How can a small protein grip a long, mostly helical surface where hydrophobic patches lie between acidic and basic side chains? That is the problem posed by this site on a DUF4349 domain-containing protein from Fluviicola, and the candidate is a 64-residue minibinder. All structures and binding outcomes here are computational predictions, and none has been measured.

Target sequence: MLRIMSFFLLLGIVTSCESKLGKFEEDVLFAKSTNDSVQVLLQQLDTNQVLKLRGKSKKMLLNFNIELGNDTLDIATAREIDGFIQAYRATDFFTTEIKQLRLAQQDQRERLQKLQSDIENAAGDRSTYYEHVQFERKEAEQIRSHSLILEKQFMDFKQSYEQFKPTFERFKAVH

Starting binder: VTVDENTPYGRELKKDLDRKDRHFNVFDYNDKLRKARKELIKKIFKESGGKDVKMKDLMKAIDL

Structure prediction before any mutation:
Amino acid sequence: MLRIMSFFLLLGIVTSCESKLGKFEEDVLFAKSTNDSVQVLLQQLDTNQVLKLRGKSKKMLLNFNIELGNDTLDIATAREIDGFIQAYRATDFFTTEIKQLRLAQQDQRERLQKLQSDIENAAGDRSTYYEHVQFERKEAEQIRSHSLILEKQFMDFKQSYEQFKPTFERFKAVH
Amino acid sequence: VTVDENTPYGRELKKDLDRKDRHFNVFDYNDKLRKARKELIKKIFKESGGKDVKMKDLMKAIDL
């Protein structure tokens, strides 16, 4: 009776430890999955397309400034131009920011591979695994969050350009 | 976060934490600049009092 109870207690302890270590491995796999999604997202962001669109936008805004610089605009027209200016200026740092996100994603990929291996091999001080896993989950979410902001800025800029271009053509035809 | 340089993860983490150009600092700086530009434009519209706006005032936010 007592020997059977001791066996079940030992089995319970081993099962609990294995479940906790498996939880850390699952959390690392989740962070790696998040990192993989960011890699795909960043590959779809075409910096050449953004730079080309910025060049066209700059030319239009300069033409407005030359032709209309001293003119007054009704509030509705001014807000439309403001909307386009804001979308254009939101992409001012696009090239630098996407480069930094690609580096951050790649650096985290290397860390996650090594963290996965350390947990699988029970390397180092296992009491720090929770802290390390939580750090990497937070980093993955920060990288993902910034990547989604860039994607939205790019999409909004493209849309704003297409919406503003007819307004520019009408102004050009009258002035 | 604890850095244990006796493990492969700890060495990689230290390398990345020691980097002077930490990736997220760039975003914070750029975000402050974007917000400042937005506030300038908001001020221009407020100072117009709902009236017509001069194109040159909008162009101040573009920095061309």
């Amino acid at each position: 009776m007592l020997r059977i109870m001791s066996f079940f207690l030992l089995l319970g302890i081993v099962t609990s430890c294995e479940s906790k270590l498996g939880k850390f491995e699952e959390d690392v796999l989740f962070a790696k999955s998040t990192n993989d999604s960011v890699q795909v997202l960043l590959q779809q962001l075409d910096t050449n397309q953004v730079l080309k669109l910025r060049g066209k936008s700059k030319k239009m805004l300069l033409n407005f400034n030359i032709e209309l610089g001293n003119d007054t605009l009704d509030i509705a027209t001014a807000r439309e131009i403001d909307g386009f200016i804001q979308a254009y200026r939101a992409t001012d740092f696009f090239t630098t920011e996407i480069k930094q996100l690609r580096l951050a994603q790649q650096d985290q990929r290397e860390r996650l591979q090594k963290l996965q291996s350390d947990i699988e091999n029970a390397a180092g001080d296992r009491s720090t695994y929770y802290e390390h896993v939580q750090f990497e989950r937070k980093e993955a979410e920060q990288i993902r969050s910034h990547s989604l902001i860039l994607e939205k800025q790019f999409m909004d800029f493209k849309q704003s350009y297409e919406q503003f271009k007819p307004t520019f053509e009408r102004f050009k035809a009258v002035h | 976060v604890t850095v244990d340089e006796n493990t492969p993860y700890g060495r990689e983490l230290k390398k990345d934490l020691d980097r002077k150009d930490r990736h997220f600092n760039v975003f914070d700086y750029n975000d402050k600049l974007r917000k400042a530009r937005k506030e300038l434009i908001k001020k221009i519209f407020k100072e117009s009092g709902g009236k017509d706006v001069k194109m040159k005032d909008l162009m101040k936010a573009i920095d061309l």

Each design is made from, and compared with, the best binder so far, called the parent. Mutations are always in the binder.

## A61I

A61, in the binder's second helix, only grazes target R89. Does A61I give the target a stronger partner than the parent?

No, an equivalent one is predicted, and the parent stays. Isoleucine rests against target I85 and makes a backbone hydrogen bond to R89, apparently to little effect.

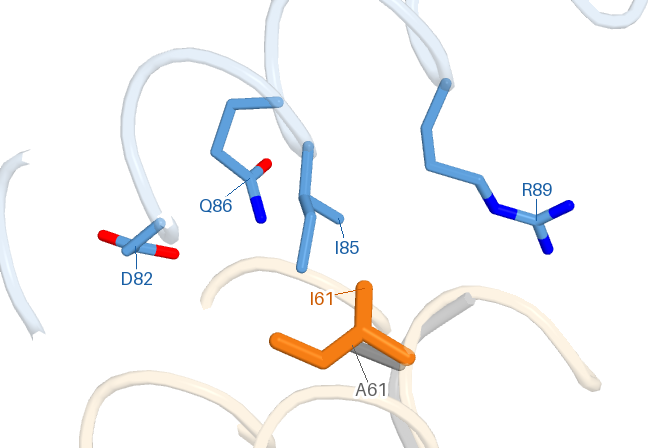
A61I near target D82, I85, Q86 and R89, with the old side chain gray, the new one orange and target residues blue. Only one of the repeated predictions is pictured each time, with dashes for its possible hydrogen bonds; the description keeps to bonds found in a majority of the models.

## K20I and I62Y

K20, in the binder's first helix, has no lasting contact, while I62, in the second, meets target L61, I85 and R89. How do K20I and I62Y alter recognition of the target?

Predicted recognition improves, and this design becomes the parent. I20 lies against target F135 and E139. Y62 gives up target L61 but spreads across D82, I85, Q86 and R89, hydrogen bonding to D82. Both plausibly suit these partly polar patches, though neither can be credited alone.

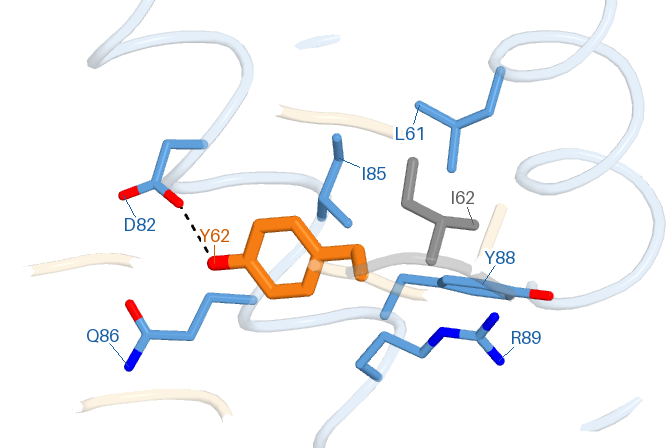
I62Y with target L61, D82, I85, Q86, Y88 and R89.

## I41S

I41, in the first helix, is just within reach of target D82. Is the I41S variant expected to bind less well than the parent?

No, comparable binding is predicted, and the parent is kept. Serine hydrogen bonds to target D82, which may merely replace bonds that both groups make with water.

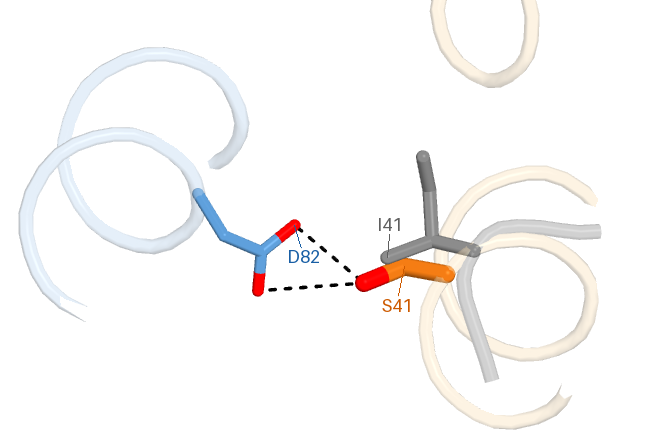
I41S beside target D82.

## D16Q and F27E

In the first helix, D16 forms a salt bridge with target R111 close to the like-charged D107, and F27 lies against target E97, L101 and H146. Could D16Q and F27E give the binder a tighter hold?

No, the modelled hold is looser, so both are dropped. Q16 hydrogen bonds to target R111 and the D107 backbone, while E27 retains only target H146. Losing the salt bridge could hurt, as could replacing an aromatic ring with an acid near target E97.

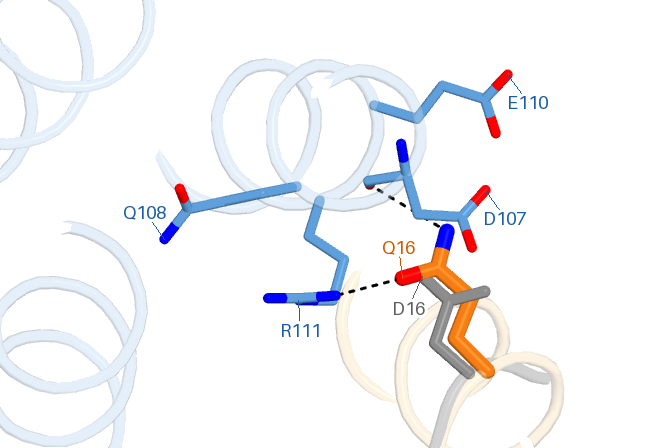
D16Q among target D107, Q108, E110 and R111.

## K54R

K54, in the loop between the binder's helices, brushes target D71 and T72. Does K54R make the binder a stronger partner?

No, it is computed to be equivalent, and lysine stays. Arginine keeps the charge and the same marginal contacts, which probably explains the tie.

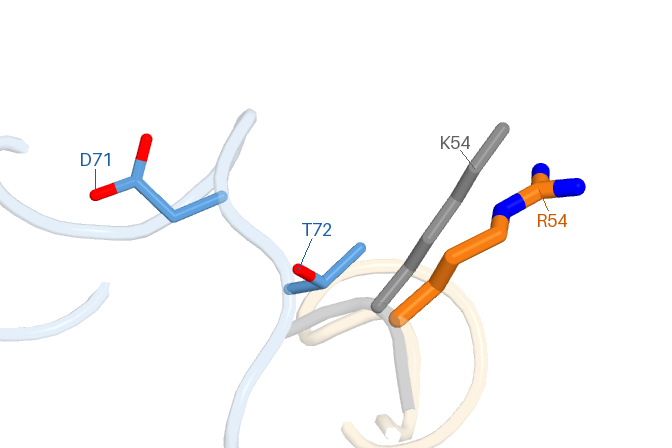
K54R near target D71 and T72.

## D52A and L58S

The binder's loop residue D52 touches target T72 and L73, and L58, in the second helix, sits against target I81 and D82. What do D52A and L58S do to recognition?

Recognition is predicted to worsen, and the parent stands. A52 keeps only target T72, and S58 scarcely reaches target I85. Removing leucine's hydrophobic bulk is a likely cost, although the loop mutation may contribute.

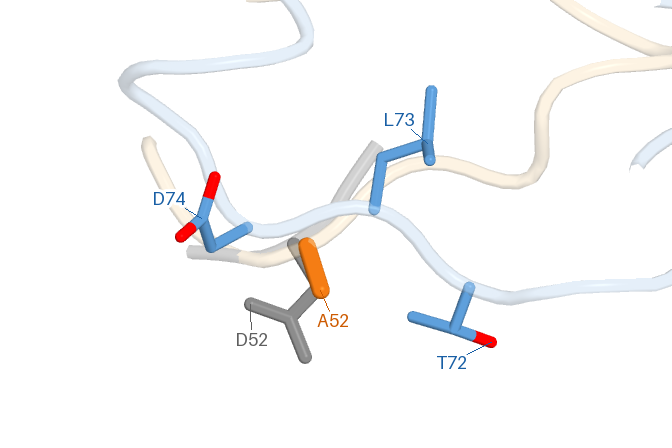
D52A alongside target T72, L73 and D74.

## R34Q

R34, in the first helix, makes a salt bridge with target E97 and a hydrogen bond to the backbone of A90. Would one expect the R34Q variant to bind less well than the parent?

No, far better binding is expected, and it becomes the new parent. Glutamine simply rests on target A90, while farther along the helix H23 gains contact with target L103, and F24 with target L101 and I143. A shorter, neutral side chain may let the helix settle better, or ease repulsion near target R89.

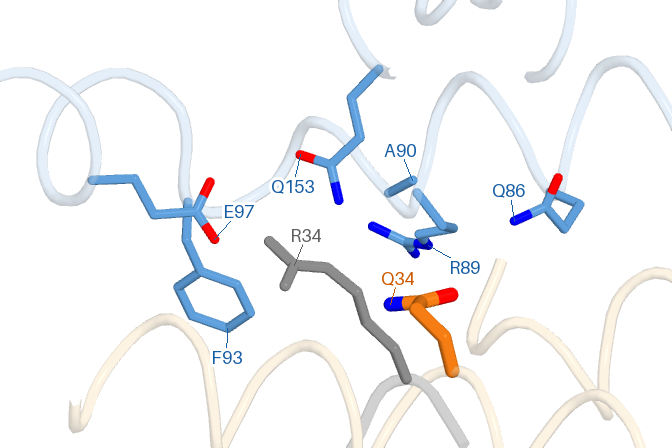
R34Q with target Q86, R89, A90, F93, E97 and Q153.

## E12L and I20F

In the first helix, E12 touches target E110 and R111 and pairs with the charge of K114, while I20 meets target R111 and F135. Could E12L and I20F tighten the hold?

No, the predicted hold stays similar, and neither is kept. L12 has the same neighbours without the salt bridge, and F20 adds target E139. The mutations may each be neutral or may offset one another.

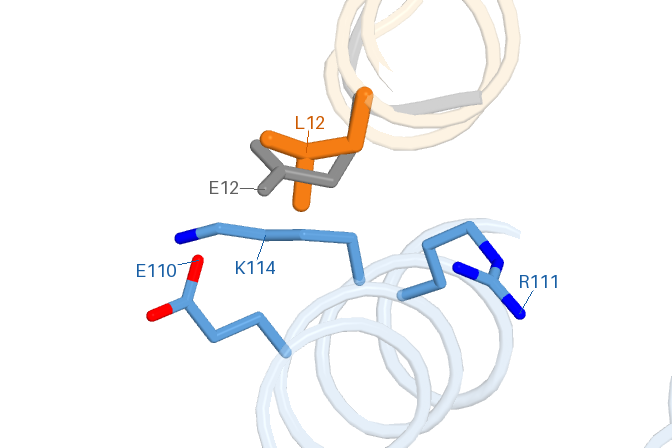
E12L beside target E110, R111 and K114.

## R19E and Q34R

R19 forms a salt bridge from the first helix to target D107, and the binder's Q34 rests on target A90. Do R19E and Q34R give the target a stronger partner?

No, a far weaker one is predicted, so the parent remains. E19 has no lasting contact, as might be expected of an acid facing target D107. R34 recovers its old bonds, but the helix loses contacts with target L101 and L103. Undoing R34Q probably explains much of the drop, leaving the cost of R19E uncertain.

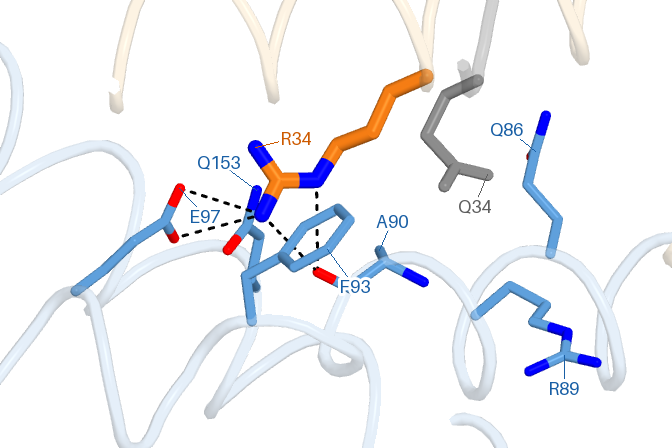
Q34R with target Q86, R89, A90, F93, E97 and Q153.

## F24R and L64M

F24, in the first helix, nestles among target L101, Q142, I143 and H146, and the binder's last residue, L64, touches target I85 and R89. How do F24R and L64M affect recognition?

Modelled recognition is essentially unchanged, and the parent stays. R24 keeps only target Q142, now with a hydrogen bond, and M64 shifts to target L61. New contacts, including a hydrogen bond from binder H23 to target H146, may compensate for the lost ring.

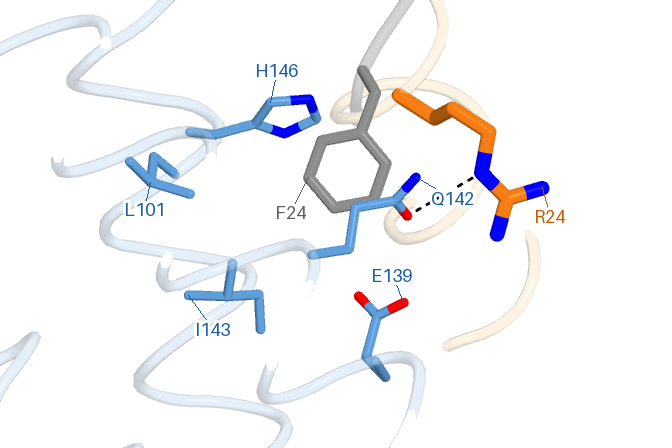
F24R among target L101, E139, Q142, I143 and H146.

## E12Y

The parent's E12 still lies against target E110, R111 and K114. Would poorer binding be expected from E12Y?

No, binding is predicted to be comparable, and glutamate is retained. Tyrosine leans on target E110 and K114. As with leucine here, the salt bridge to K114 goes without evident cost, suggesting that it contributes little.

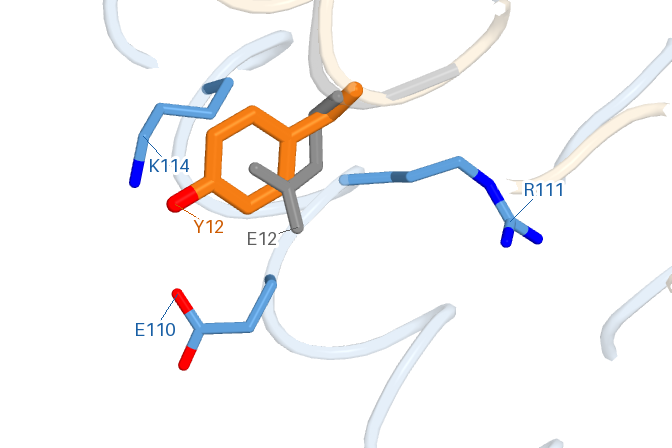
E12Y beside target E110, R111 and K114.

## T2K

T2, in the binder's opening loop, touches target T128 and hydrogen bonds to E131 and H132. Could T2K give a firmer hold?

No, the computed hold is similar, and threonine stays. Lysine loses the side-chain bond to target E131 but keeps the T128 contact and both backbone bonds, which may matter more.

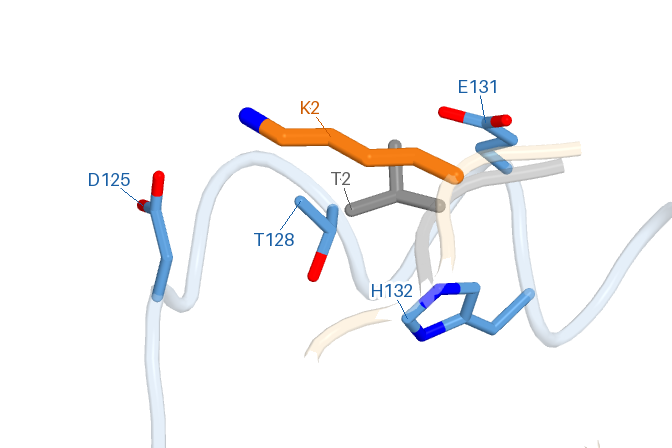
T2K near target D125, T128, E131 and H132.

## D4H

D4, in the same loop, skims target G124 and D125. Does D4H offer the target a stronger partner?

No, the prediction is for an equivalent one, leaving the parent in place. Histidine reaches target T128, a contact perhaps too peripheral to count.

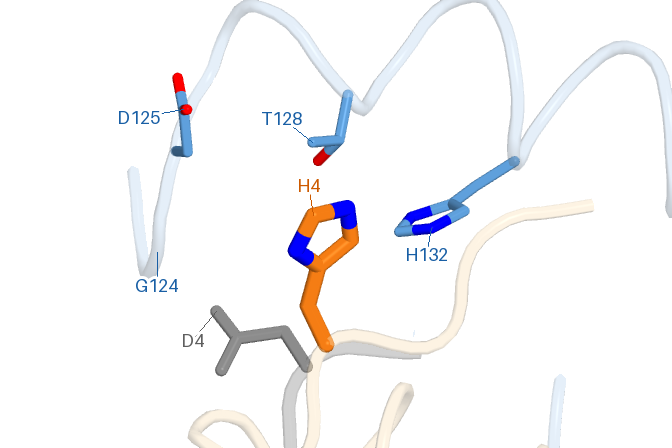
D4H with target G124, D125, T128 and H132.

## L13H

L13, in the first helix, sits against target R111 and F135. How does L13H change the way the binder recognises the target?

Predicted recognition is about the same, so leucine remains. Histidine touches both target residues too, suggesting that a polar ring can fill this space.

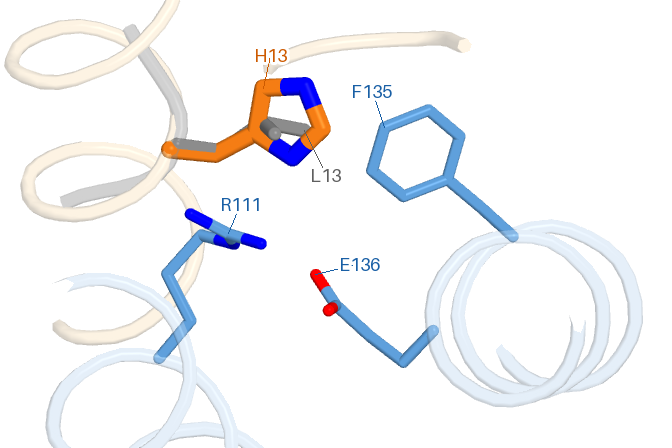
L13H beside target R111, F135 and E136.

## P8Q and H23Q

In the first helix, P8 touches target K114, while H23 hydrogen bonds to target Q100 and lies on L103 and A104. Should P8Q with H23Q be expected to weaken binding?

No, similar binding is expected, and neither is carried forward. Q8 adds a hydrogen bond to target S117, and Q23 trades histidine's contacts for a bond to target E139. Gains and losses may balance.

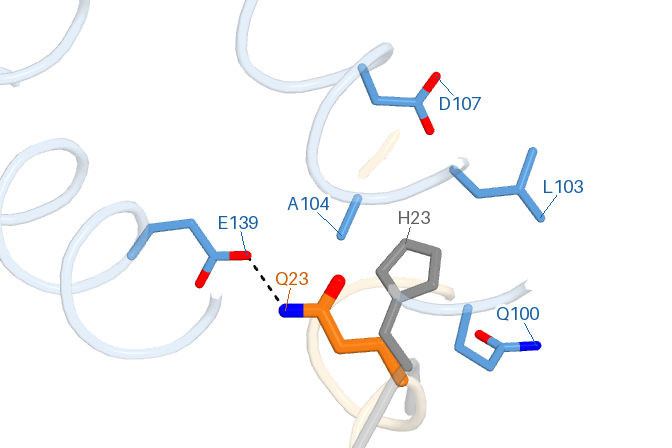
H23Q among target Q100, L103, A104, D107 and E139.

## K51W

K51, in the connecting loop, makes only glancing contact with target I75. Could K51W tighten the binder's grip?

No, the modelled grip stays similar, and the parent is unchanged. W51 forms a backbone-to-backbone hydrogen bond with target I75, but its large ring seems to find nothing to cover.

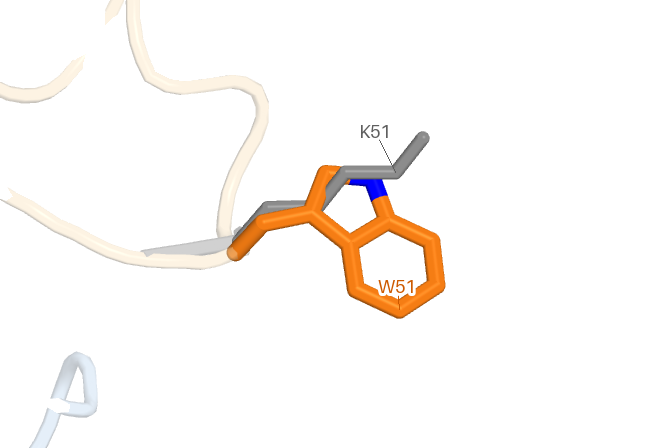
A close-up of K51W, with no target residue near enough to draw.

## H23S and V53R

The parent's H23 engages target Q100, L103 and A104, while its loop residue V53 touches target A78 and bonds to the L73 backbone. Do H23S and V53R make a stronger partner?

No, a weaker one is predicted, and both are set aside. R53 keeps valine's contacts and adds target I75, whereas S23 has no lasting partner. Serine may be too short to reach the target as histidine and glutamine do, though a cost from arginine cannot be excluded.

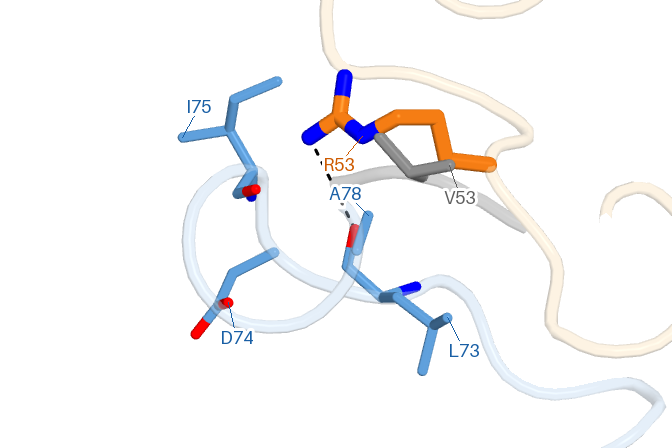
V53R alongside target L73, D74, I75 and A78.

## Y9E and M59R

Y9, early in the first helix, sits among target R111, K114, L115 and H132 and hydrogen bonds to D118 and E136. M59, in the second, touches target L61 and N65. How do Y9E and M59R alter recognition?

Computed recognition worsens, and the parent is kept. E9 makes no lasting contact, and binder T2 loses its hydrogen bonds. R59 leaves target L61 but bonds to N65 and the G69 backbone. Losing tyrosine probably loosens the binder's N-terminal end, although the two mutations are not tested separately.

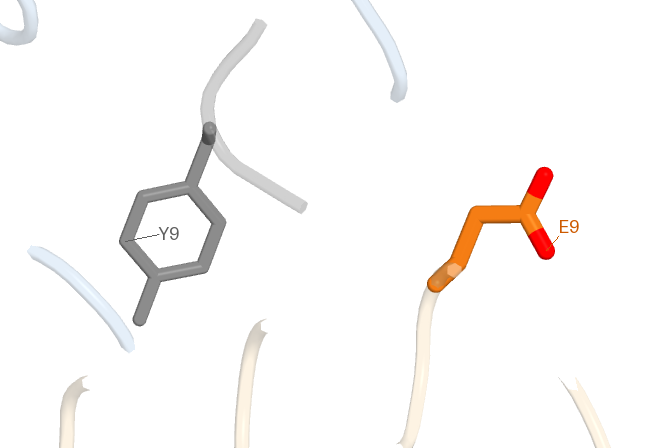
Y9E, with the old binder laid onto the new pose and no target residue near enough to draw.

## What does this target want from a binder?

The best design carries K20I, R34Q and I62Y. It is predicted to bind far better than the start, with a confidently modelled interface.

Final binder: VTVDENTPYGRELKKDLDRIDRHFNVFDYNDKLQKARKELIKKIFKESGGKDVKMKDLMKAYDL

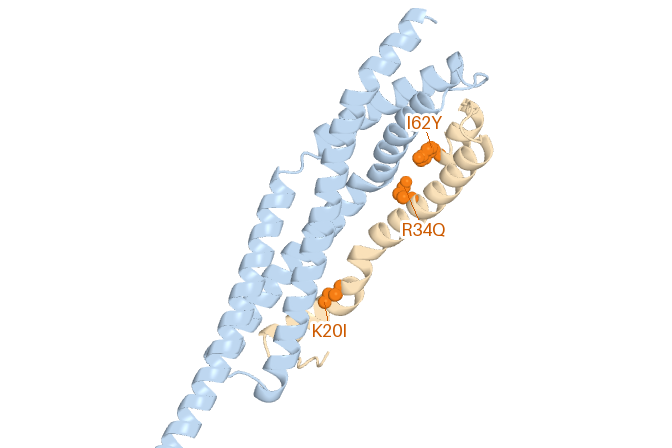
The whole final complex, with the target pale blue, the binder pale orange and the side chains changed by K20I, R34Q and I62Y as orange spheres.

The predictions favor aromatic and hydrophobic side chains spread along the site. In the first helix, these include Y9 beside target L115 and E136, I20 on target F135, and F27 on target L101 and H146. In the second, L58 covers target I81, M59 meets target L61, and Y62 covers target I85 while bonding to D82. Polar support comes from binder D16, R19 and H23, facing target R111, D107 and Q100 respectively. All of these positions change only in pairs, so their individual importance is inferred. Binder F45 and M55 also pack extensively but are never varied.

The clearest single preference is for neutral glutamine over arginine at binder position 34, even at the price of a salt bridge. Binder positions 2, 4, 12, 13, 41, 51, 54 and 61 accept the substitutions tried with no clear predicted gain, and even F24R is tolerated alongside L64M.

Besides arginine at 34, the predictions disfavor designs that put acids at binder positions 9, 19 or 27, or shrink 23 or 58 to serine, each seen with a second mutation. An extra hydrogen bond is often not enough to improve predicted binding, and the fit of the helices along their length appears to matter more.